The target is 1,4-dihydroxy-2-naphthoyl-CoA hydrolase, a thioesterase. The binding site is made of loops: one stretch runs through R48, Q49, P50, F51, G52 and L53, another includes R92, A93, F95 and D96, and a third contributes R123 and R125.

Target sequence: MKLWKRETSLEQLNRAGDGCMVSHVGIEFTQLGEDFLEATMPVDSRTRQPFGLLHGGASVVLAESMGSMAGYLCSEGEQKVVGLEINANHLRAVFDGQVRGVCRALHVGRRHQVWQIEIFDPRDRLCCTSRLTTAVID

The starting design is a 63-residue minibinder that meets this site with two strands, a loop and a helix.

Starting sequence: MYIRVTVTDAQGQEYVQVHDVDPDDMSLAELQERHERFFREKYAKRGEGDLVRVKVEEIPDPR

The two are predicted to dock like this:
């Protein structure tokens, strides 16, 4: 069952991030499923913390970006979707390569949405789990 | 395993972080080499790459 109310493509999703933090940290949307969204983010000088590991905050940027986009895709017309709260648990250090995020809906209501974002290391092990609550504004 | 990473800069100032690392990801030797490479490159931007010292050591569970 298709979750999205808006028509889009990976090209359009990635173009939306041009000229801002999303493209600056190298986030790329790689799969638009019927009810999930996938994206990658590199582990490099843009996303590393002072000791050279993937910055926990960079993982949160990936999660926020994915959940906000998913929320927008579930909206229609002139509705806006804004982040209300995000939390994250950082479960594994990631040293190099890239991470892959998978965003799925926990709840899509008229005024609020809740998104689960799971982020995986280069060996496909869970390295961060995040929940984003978004508000739908008419 | 838990590791302590100690970085000593050209002025002798020490910076320390502790990490919980899956030993199946990297051995202690690989962690040492990776951190040395990272900090050498980082401090090279200041012309101090050869002056930075990095020590990675396994430590007991700090709990």
């Amino acid at each position: 069952m298709k979750l999205w109310k808006r028509e889009t493509s990976l090209e359009q999703l990635n173009r939306a991030g041009d000229g801002c933090m999303v493209s600056h940290v190298g986030i790329e949307f790689t799969q638009l499923g019927e009810d999930f969204l996938e994206a990658t983010m590199p582990v490099d000088s843009r996303t590393r913390q002072p000791f050279g590991l993937l910055h926990g905050g960079a993982s949160v940027v990936l999660a926020e970006s994915m959940g906000s986009m998913a929320g927008y895709l579930c909206s229609e017309g002139e509705q806006k979707v804004v982040g209300l709260e995000i939390n994250a648990n950082h479960l594994r250090a990631v040293f190099d390569g890239q991470v892959r995020g998978v965003c799925r809906a926990l709840h899509v209501g008229r005024r609020h949405q809740v998104w689960q974002i799971e982020i995986f290391d280069p060996r496909d092990r869970l390295c961060c789990t995040s929940r984003l609550t978004t508000a739908v504004i008419d | 395993m838990y590791i302590r990473v100690t970085v000593t800069d050209a002025q002798g100032q020490e910076y320390v972080q502790v990490h919980d690392v899956d030993p199946d990801d990297m051995s202690l030797a690989e962690l040492q080499e990776r951190h040395e490479r990272f900090f050498r490159e980082k401090y090279a931007k200041r012309g101090e790459g050869d002056l930075v010292r990095v020590k990675v050591e396994e430590i007991p569970d700090p709990r």

All structures and binding changes described here are computational predictions, not lab measurements. Each variant is made from the best design so far, called the working design, and compared with it.

## Variant 1: L31A+K42R

Both substitutions are in the binder's helix, where L31 packs against target F95 and K42 hydrogen-bonds to the backbone of target P50. The variant scores below the starting design and is dropped.

It has no reliable modelled pose, so its contacts are unknown. Alanine may leave F95 less covered, and arginine may fit the backbone hydrogen bond less well, but the two effects cannot be separated.

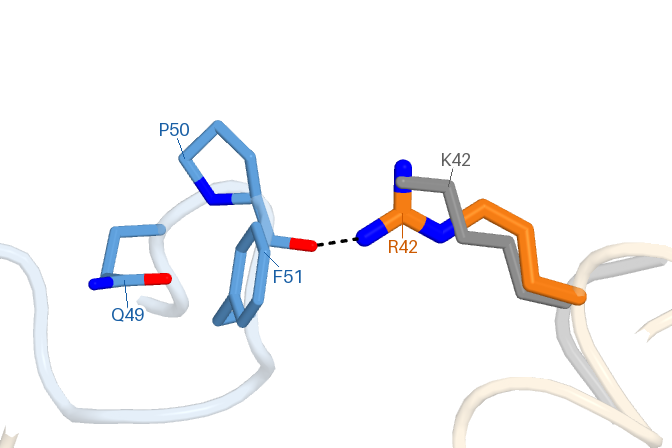
K42R near target Q49, P50 and F51, with the old side chain in gray, the new one in orange and target residues in blue. These views use one predicted model apiece and draw its polar contacts as dashes; the text counts only contacts that most of the models share.

## Variant 2: Y15L+D22I

Binder Y15, on the second strand, lies against target F51, while D22 in the loop forms salt bridges with target R92 and R125. Together the substitutions are predicted to weaken binding severely, and the starting design stays.

The model again cannot place the binder with confidence. Isoleucine cannot pair with arginines, which makes the loss of the aspartate a plausible cause, although the smaller side chain at 15 may share the blame.

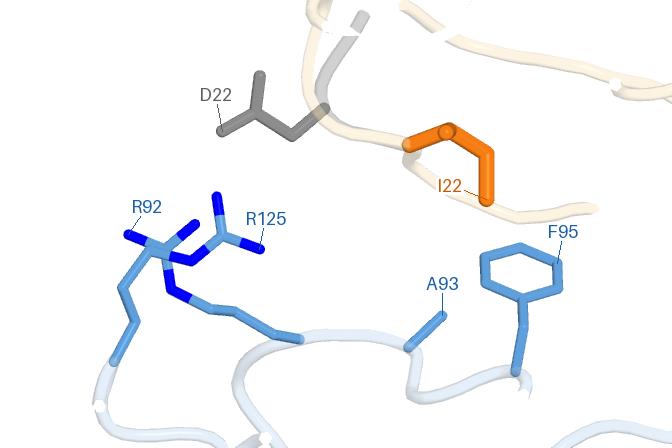
D22I near target R92, A93, F95 and R125, with the variant laid onto the earlier design's pose.

## Variant 3: H19F+R34W

On the second strand, binder H19 touches target L53. Helix residue R34 packs on target F95, hydrogen-bonds to the backbone of G52 and F95 and forms a salt bridge with D96, but it also sits near the like-charged target R48. The pair is predicted to boost binding greatly and becomes the working design.

F19 now reaches target F51 as well as L53. W34 lies against G52, L53, F95 and D96, and hydrogen-bonds to D96. The repulsion with R48 is gone, as is an unfavorable approach of binder D25 to target D121. Broader nonpolar contact and less charge conflict probably explain the gain, though neither substitution can be credited alone.

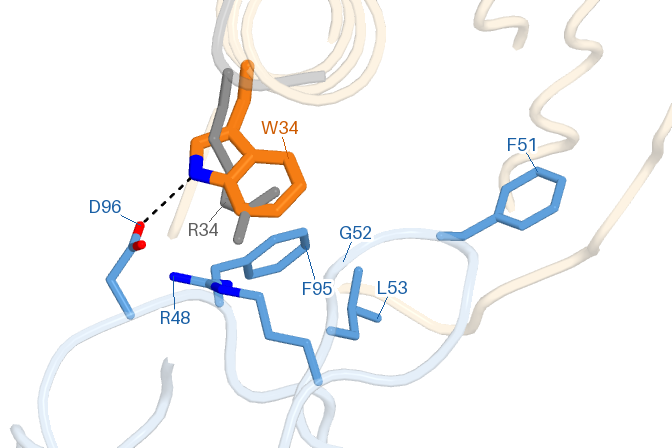
R34W among target R48, F51, G52, L53, F95 and D96.

## Variant 4: F19L+K42Q

Binder F19 spans target F51 and L53, and K42 donates a hydrogen bond to the backbone of target P50. Changing both is predicted to impair binding, so the working design keeps them.

L19 still meets L53 but no longer reaches F51, and Q42 makes no lasting contact with the target. Both replacements appear to lack the reach of the originals, and either loss could account for the result.

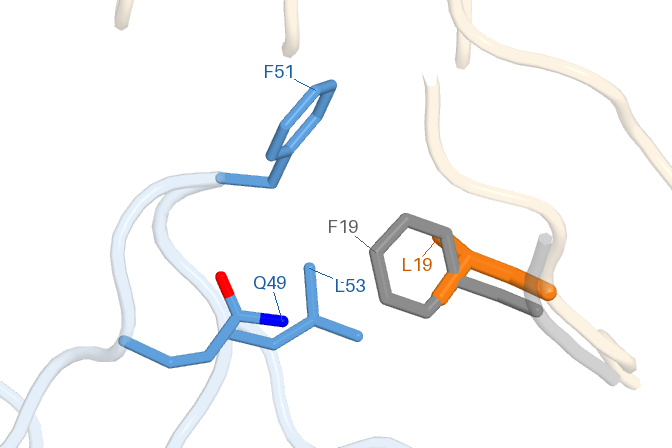
F19L beside target Q49, F51 and L53.

## Variant 5: M26R

M26, in the binder's loop, rests against target F95. With arginine here, the variant scores about level with the working design and is not kept.

R26 preserves the F95 contact, presumably through its long aliphatic stem, and adds a salt bridge to target D96. A charge pair near the surface may gain little more than it costs to strip water from the two groups.

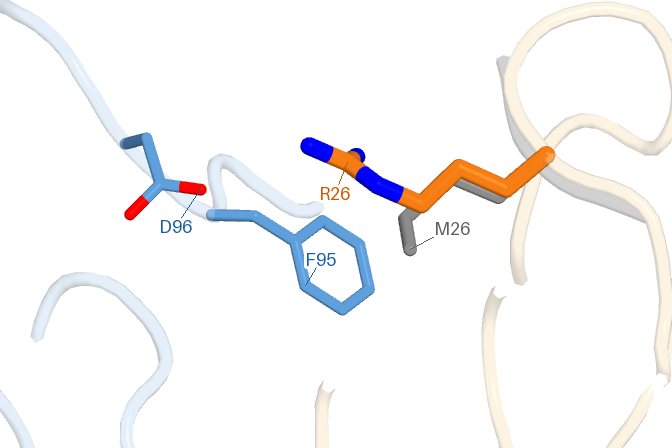
M26R next to target F95 and D96.

## Variant 6: S27D

Binder S27 is a loop residue with no persistent target contact. Aspartate leaves predicted binding essentially unchanged, and the serine stays.

D27 also finds no partner. Although the site has several arginines, an extra negative charge seems to offer nothing when it is out of their reach.

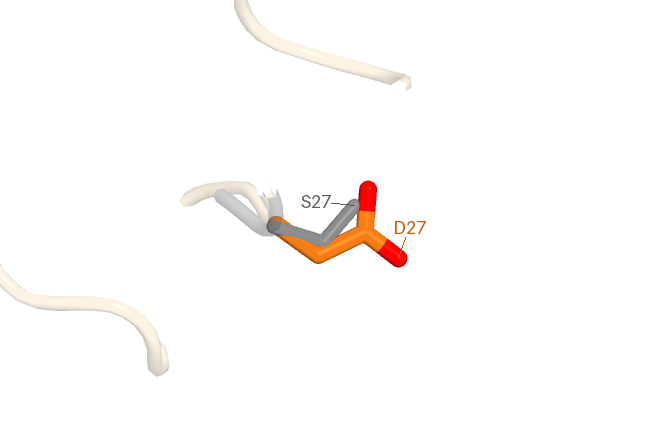
S27D, with no target residue close enough to be drawn.

## Variant 7: H35F

H35, on the binder's helix, only grazes target F51, L53 and F95. Phenylalanine is predicted to strengthen binding, and it joins F19 and W34 in the working design.

F35 packs against all three target residues. The larger, nonpolar ring probably fills a hydrophobic space between the two target loops that histidine left partly empty. Because this is a single substitution, the gain can be assigned to position 35.

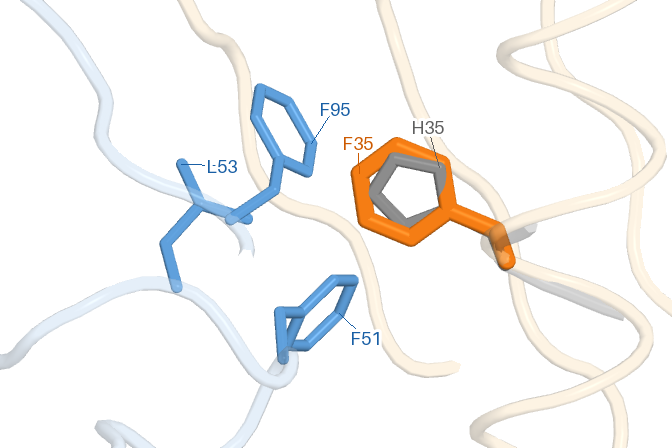
H35F facing target F51, L53 and F95.

## Variant 8: V21M+F39L

Binder V21, on the second strand, contacts target F95, and helix residue F39 contacts target F51. This variant scores below the working design and is set aside.

M21 keeps F95 and extends to target A93, and binder F38 picks up target R48. L39, however, only brushes P50 and F51. Looser packing around F51 may outweigh the new contacts, or methionine may be an awkward fit at 21.

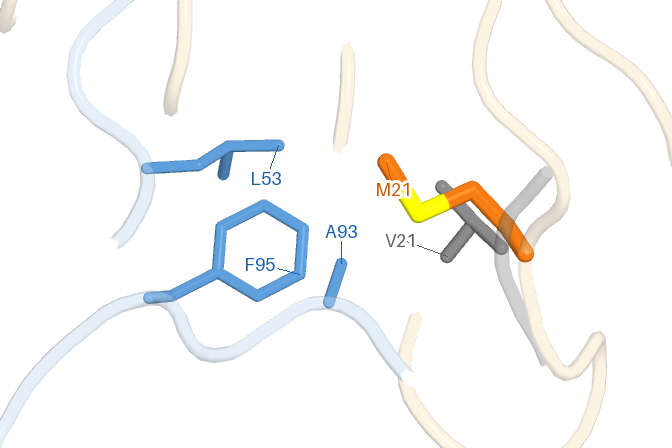
V21M near target L53, A93 and F95.

## Variant 9: F35L

Binder F35 bridges target F51, L53 and F95. Leucine in its place is predicted to diminish binding sharply, so F35 is retained.

L35 makes only marginal contact with F51 and loses the other two, while binder W34 gains contact with target R48. Taken with the histidine result, this suggests that position 35 needs both bulk and nonpolar character. Histidine is flat but polar, leucine is nonpolar but smaller, and phenylalanine meets both needs.

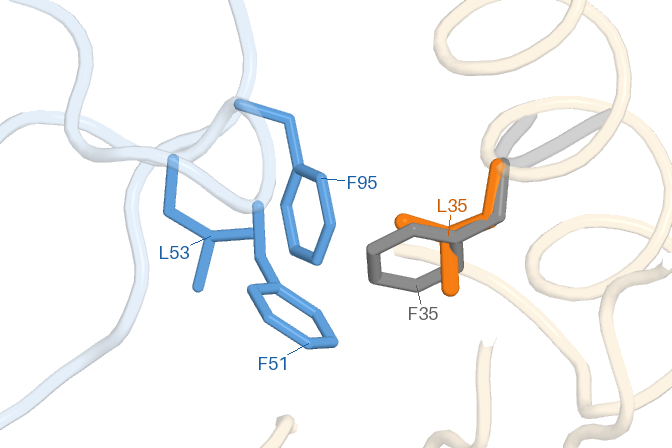
F35L facing target F51, L53 and F95.

## Variant 10: Y15M

Binder Y15 is one of the strand residues lying against target F51. Methionine makes no appreciable difference to predicted binding and is not adopted.

M15 still packs on F51, so neither the ring nor the hydroxyl appears essential. This points tentatively to D22I as the trouble in variant 2, although branched leucine need not behave like flexible methionine.

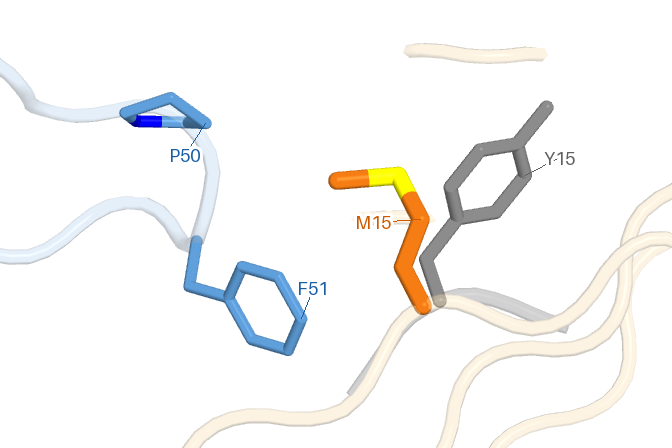
Y15M beside target P50 and F51.

## Variant 11: V16L

V16, on the binder's second strand, has only a glancing contact with target F51. The leucine variant scores on a par with the working design, which is left as it is.

L16 is just as peripheral. Side chains alternate faces along a strand, so with Y15 and Q17 packing on F51, position 16 probably points away from it.

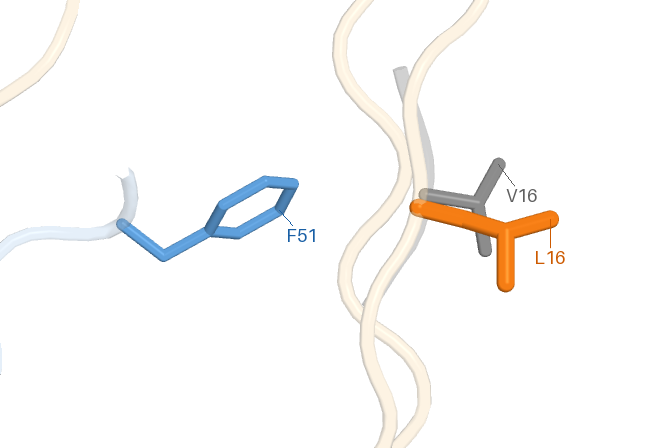
V16L near target F51.

## Variant 12: V5W

Binder V5 packs against target F51 from the first strand. Tryptophan here is predicted to impair binding badly, and the valine stays.

W5 touches both F51 and L53, but binder F19 loses its contact with F51, and binder Q17 its hydrogen bond to target Q49. In the binder's loop, D24 gains a backbone hydrogen bond to target R123, while D25 again comes close to the like-charged target D121. The bulky indole seems to crowd an already filled space and displace its neighbors.

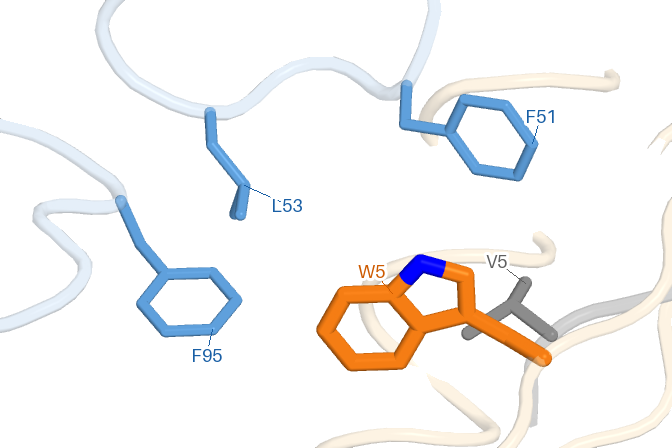
V5W next to target F51, L53 and F95.

## Variant 13: W34V

In the working design, binder W34 covers target G52, F95 and D96 and hydrogen-bonds to D96. The valine variant scores far below it and is discarded.

V34 scarcely reaches F95, and a new contact between binder F38 and target P50 does not make up for it. Valine is probably too short to span the two loops, and its side chain cannot donate a hydrogen bond. This supports the value of tryptophan at 34, without showing how much of the gain in variant 3 was due to it.

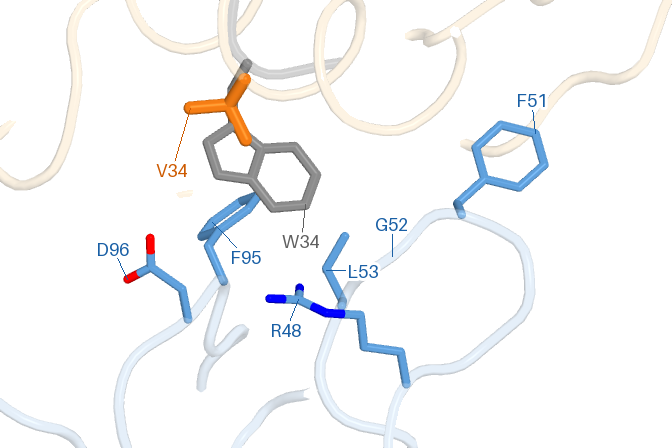
W34V among target R48, F51, G52, L53, F95 and D96.

## Variant 14: F39M

From the binder's helix, F39 presses against target F51. Predicted binding holds steady with methionine, and the working design keeps the phenylalanine.

M39 maintains the F51 contact, and binder F38 gains one with target R48. Position 39 apparently needs a nonpolar side chain that reaches F51, aromatic or not. The leucine in variant 8 made much less contact.

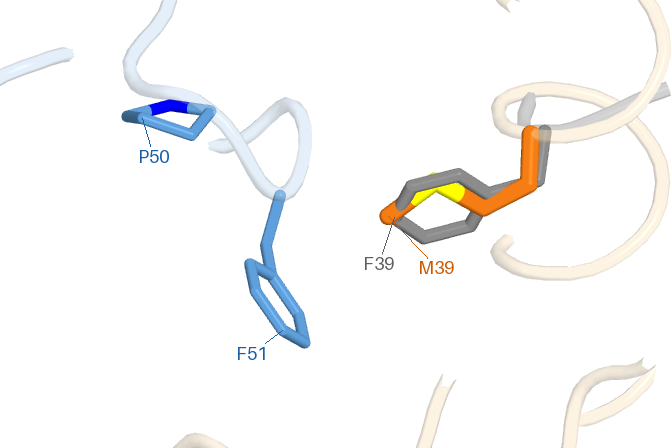
F39M beside target P50 and F51.

## Variant 15: V16F

Binder V16 sits at the fringe of the interface, just brushing target F51. With phenylalanine, the variant scores about the same as the working design and is not carried forward.

Even this large ring makes only slight contact with F51. As with leucine, the likely explanation is that the side chain faces the wrong way for extra size to matter.

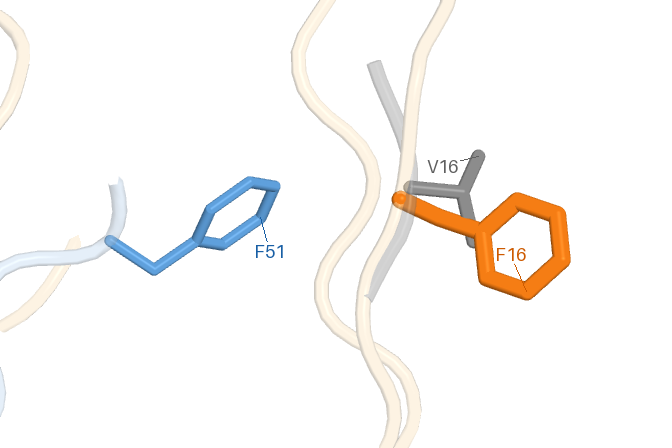
V16F near target F51.

## Variant 16: V16A+F39E

Binder V16 skims target F51, whereas F39 packs against it. The double substitution is predicted to weaken binding markedly and is dropped.

A16 remains marginal, E39 makes little contact with target P50 and F51, and binder Y15 loses its packing on F51. Glutamate is the likelier cause, since it puts a charge beside a nonpolar ring and position 16 has tolerated other changes. Alanine is untested alone, however, and could make the strand less stable.

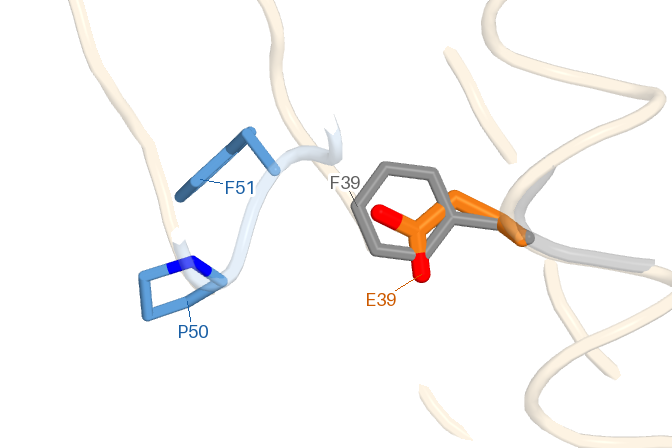
F39E beside target P50 and F51.

## The best design

The best design is variant 7, which carries H19F+R34W+H35F. It scores far above the starting design, and its interface is modelled with confidence.

Final sequence: MYIRVTVTDAQGQEYVQVFDVDPDDMSLAELQEWFERFFREKYAKRGEGDLVRVKVEEIPDPR

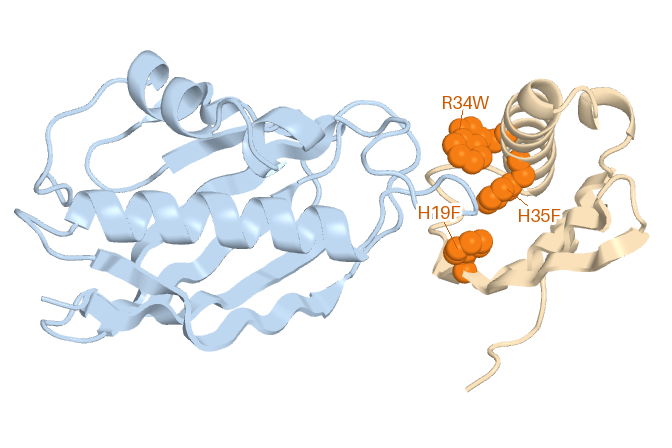
The whole final complex, with the target in pale blue, the binder in pale orange and the side chains that differ from the start as orange spheres.

## What the target wants

The predictions favor a close-fitting, largely nonpolar surface around target F51, L53 and F95. Binder positions 34 and 35 have the clearest support. Tryptophan at 34 spans target G52 and F95 and hydrogen-bonds to D96, while phenylalanine at 35 meets F51, L53 and F95 at once. Phenylalanine is also favored at 19, though it is tested only alongside other substitutions.

Binder V5, V7, Y15, Q17, F38 and F39 complete the enclosure of F51, and V21, M26 and L31 cover F95. Position 5 does better with valine than with a large ring, while 15 and 39 accept methionine. Around this core, binder D22 and D25 pair with the target's arginines, Q17 hydrogen-bonds to Q49, and K42 to the backbone of P50. These polar contacts look worth keeping, although none is tested in isolation.

The predictions argue against small side chains at 34 or 35, excess bulk at 5 and, less certainly, a negative charge at 39 or loss of the aspartate at 22. Added size at 16 and added charge at 26 or 27 bring no predicted benefit.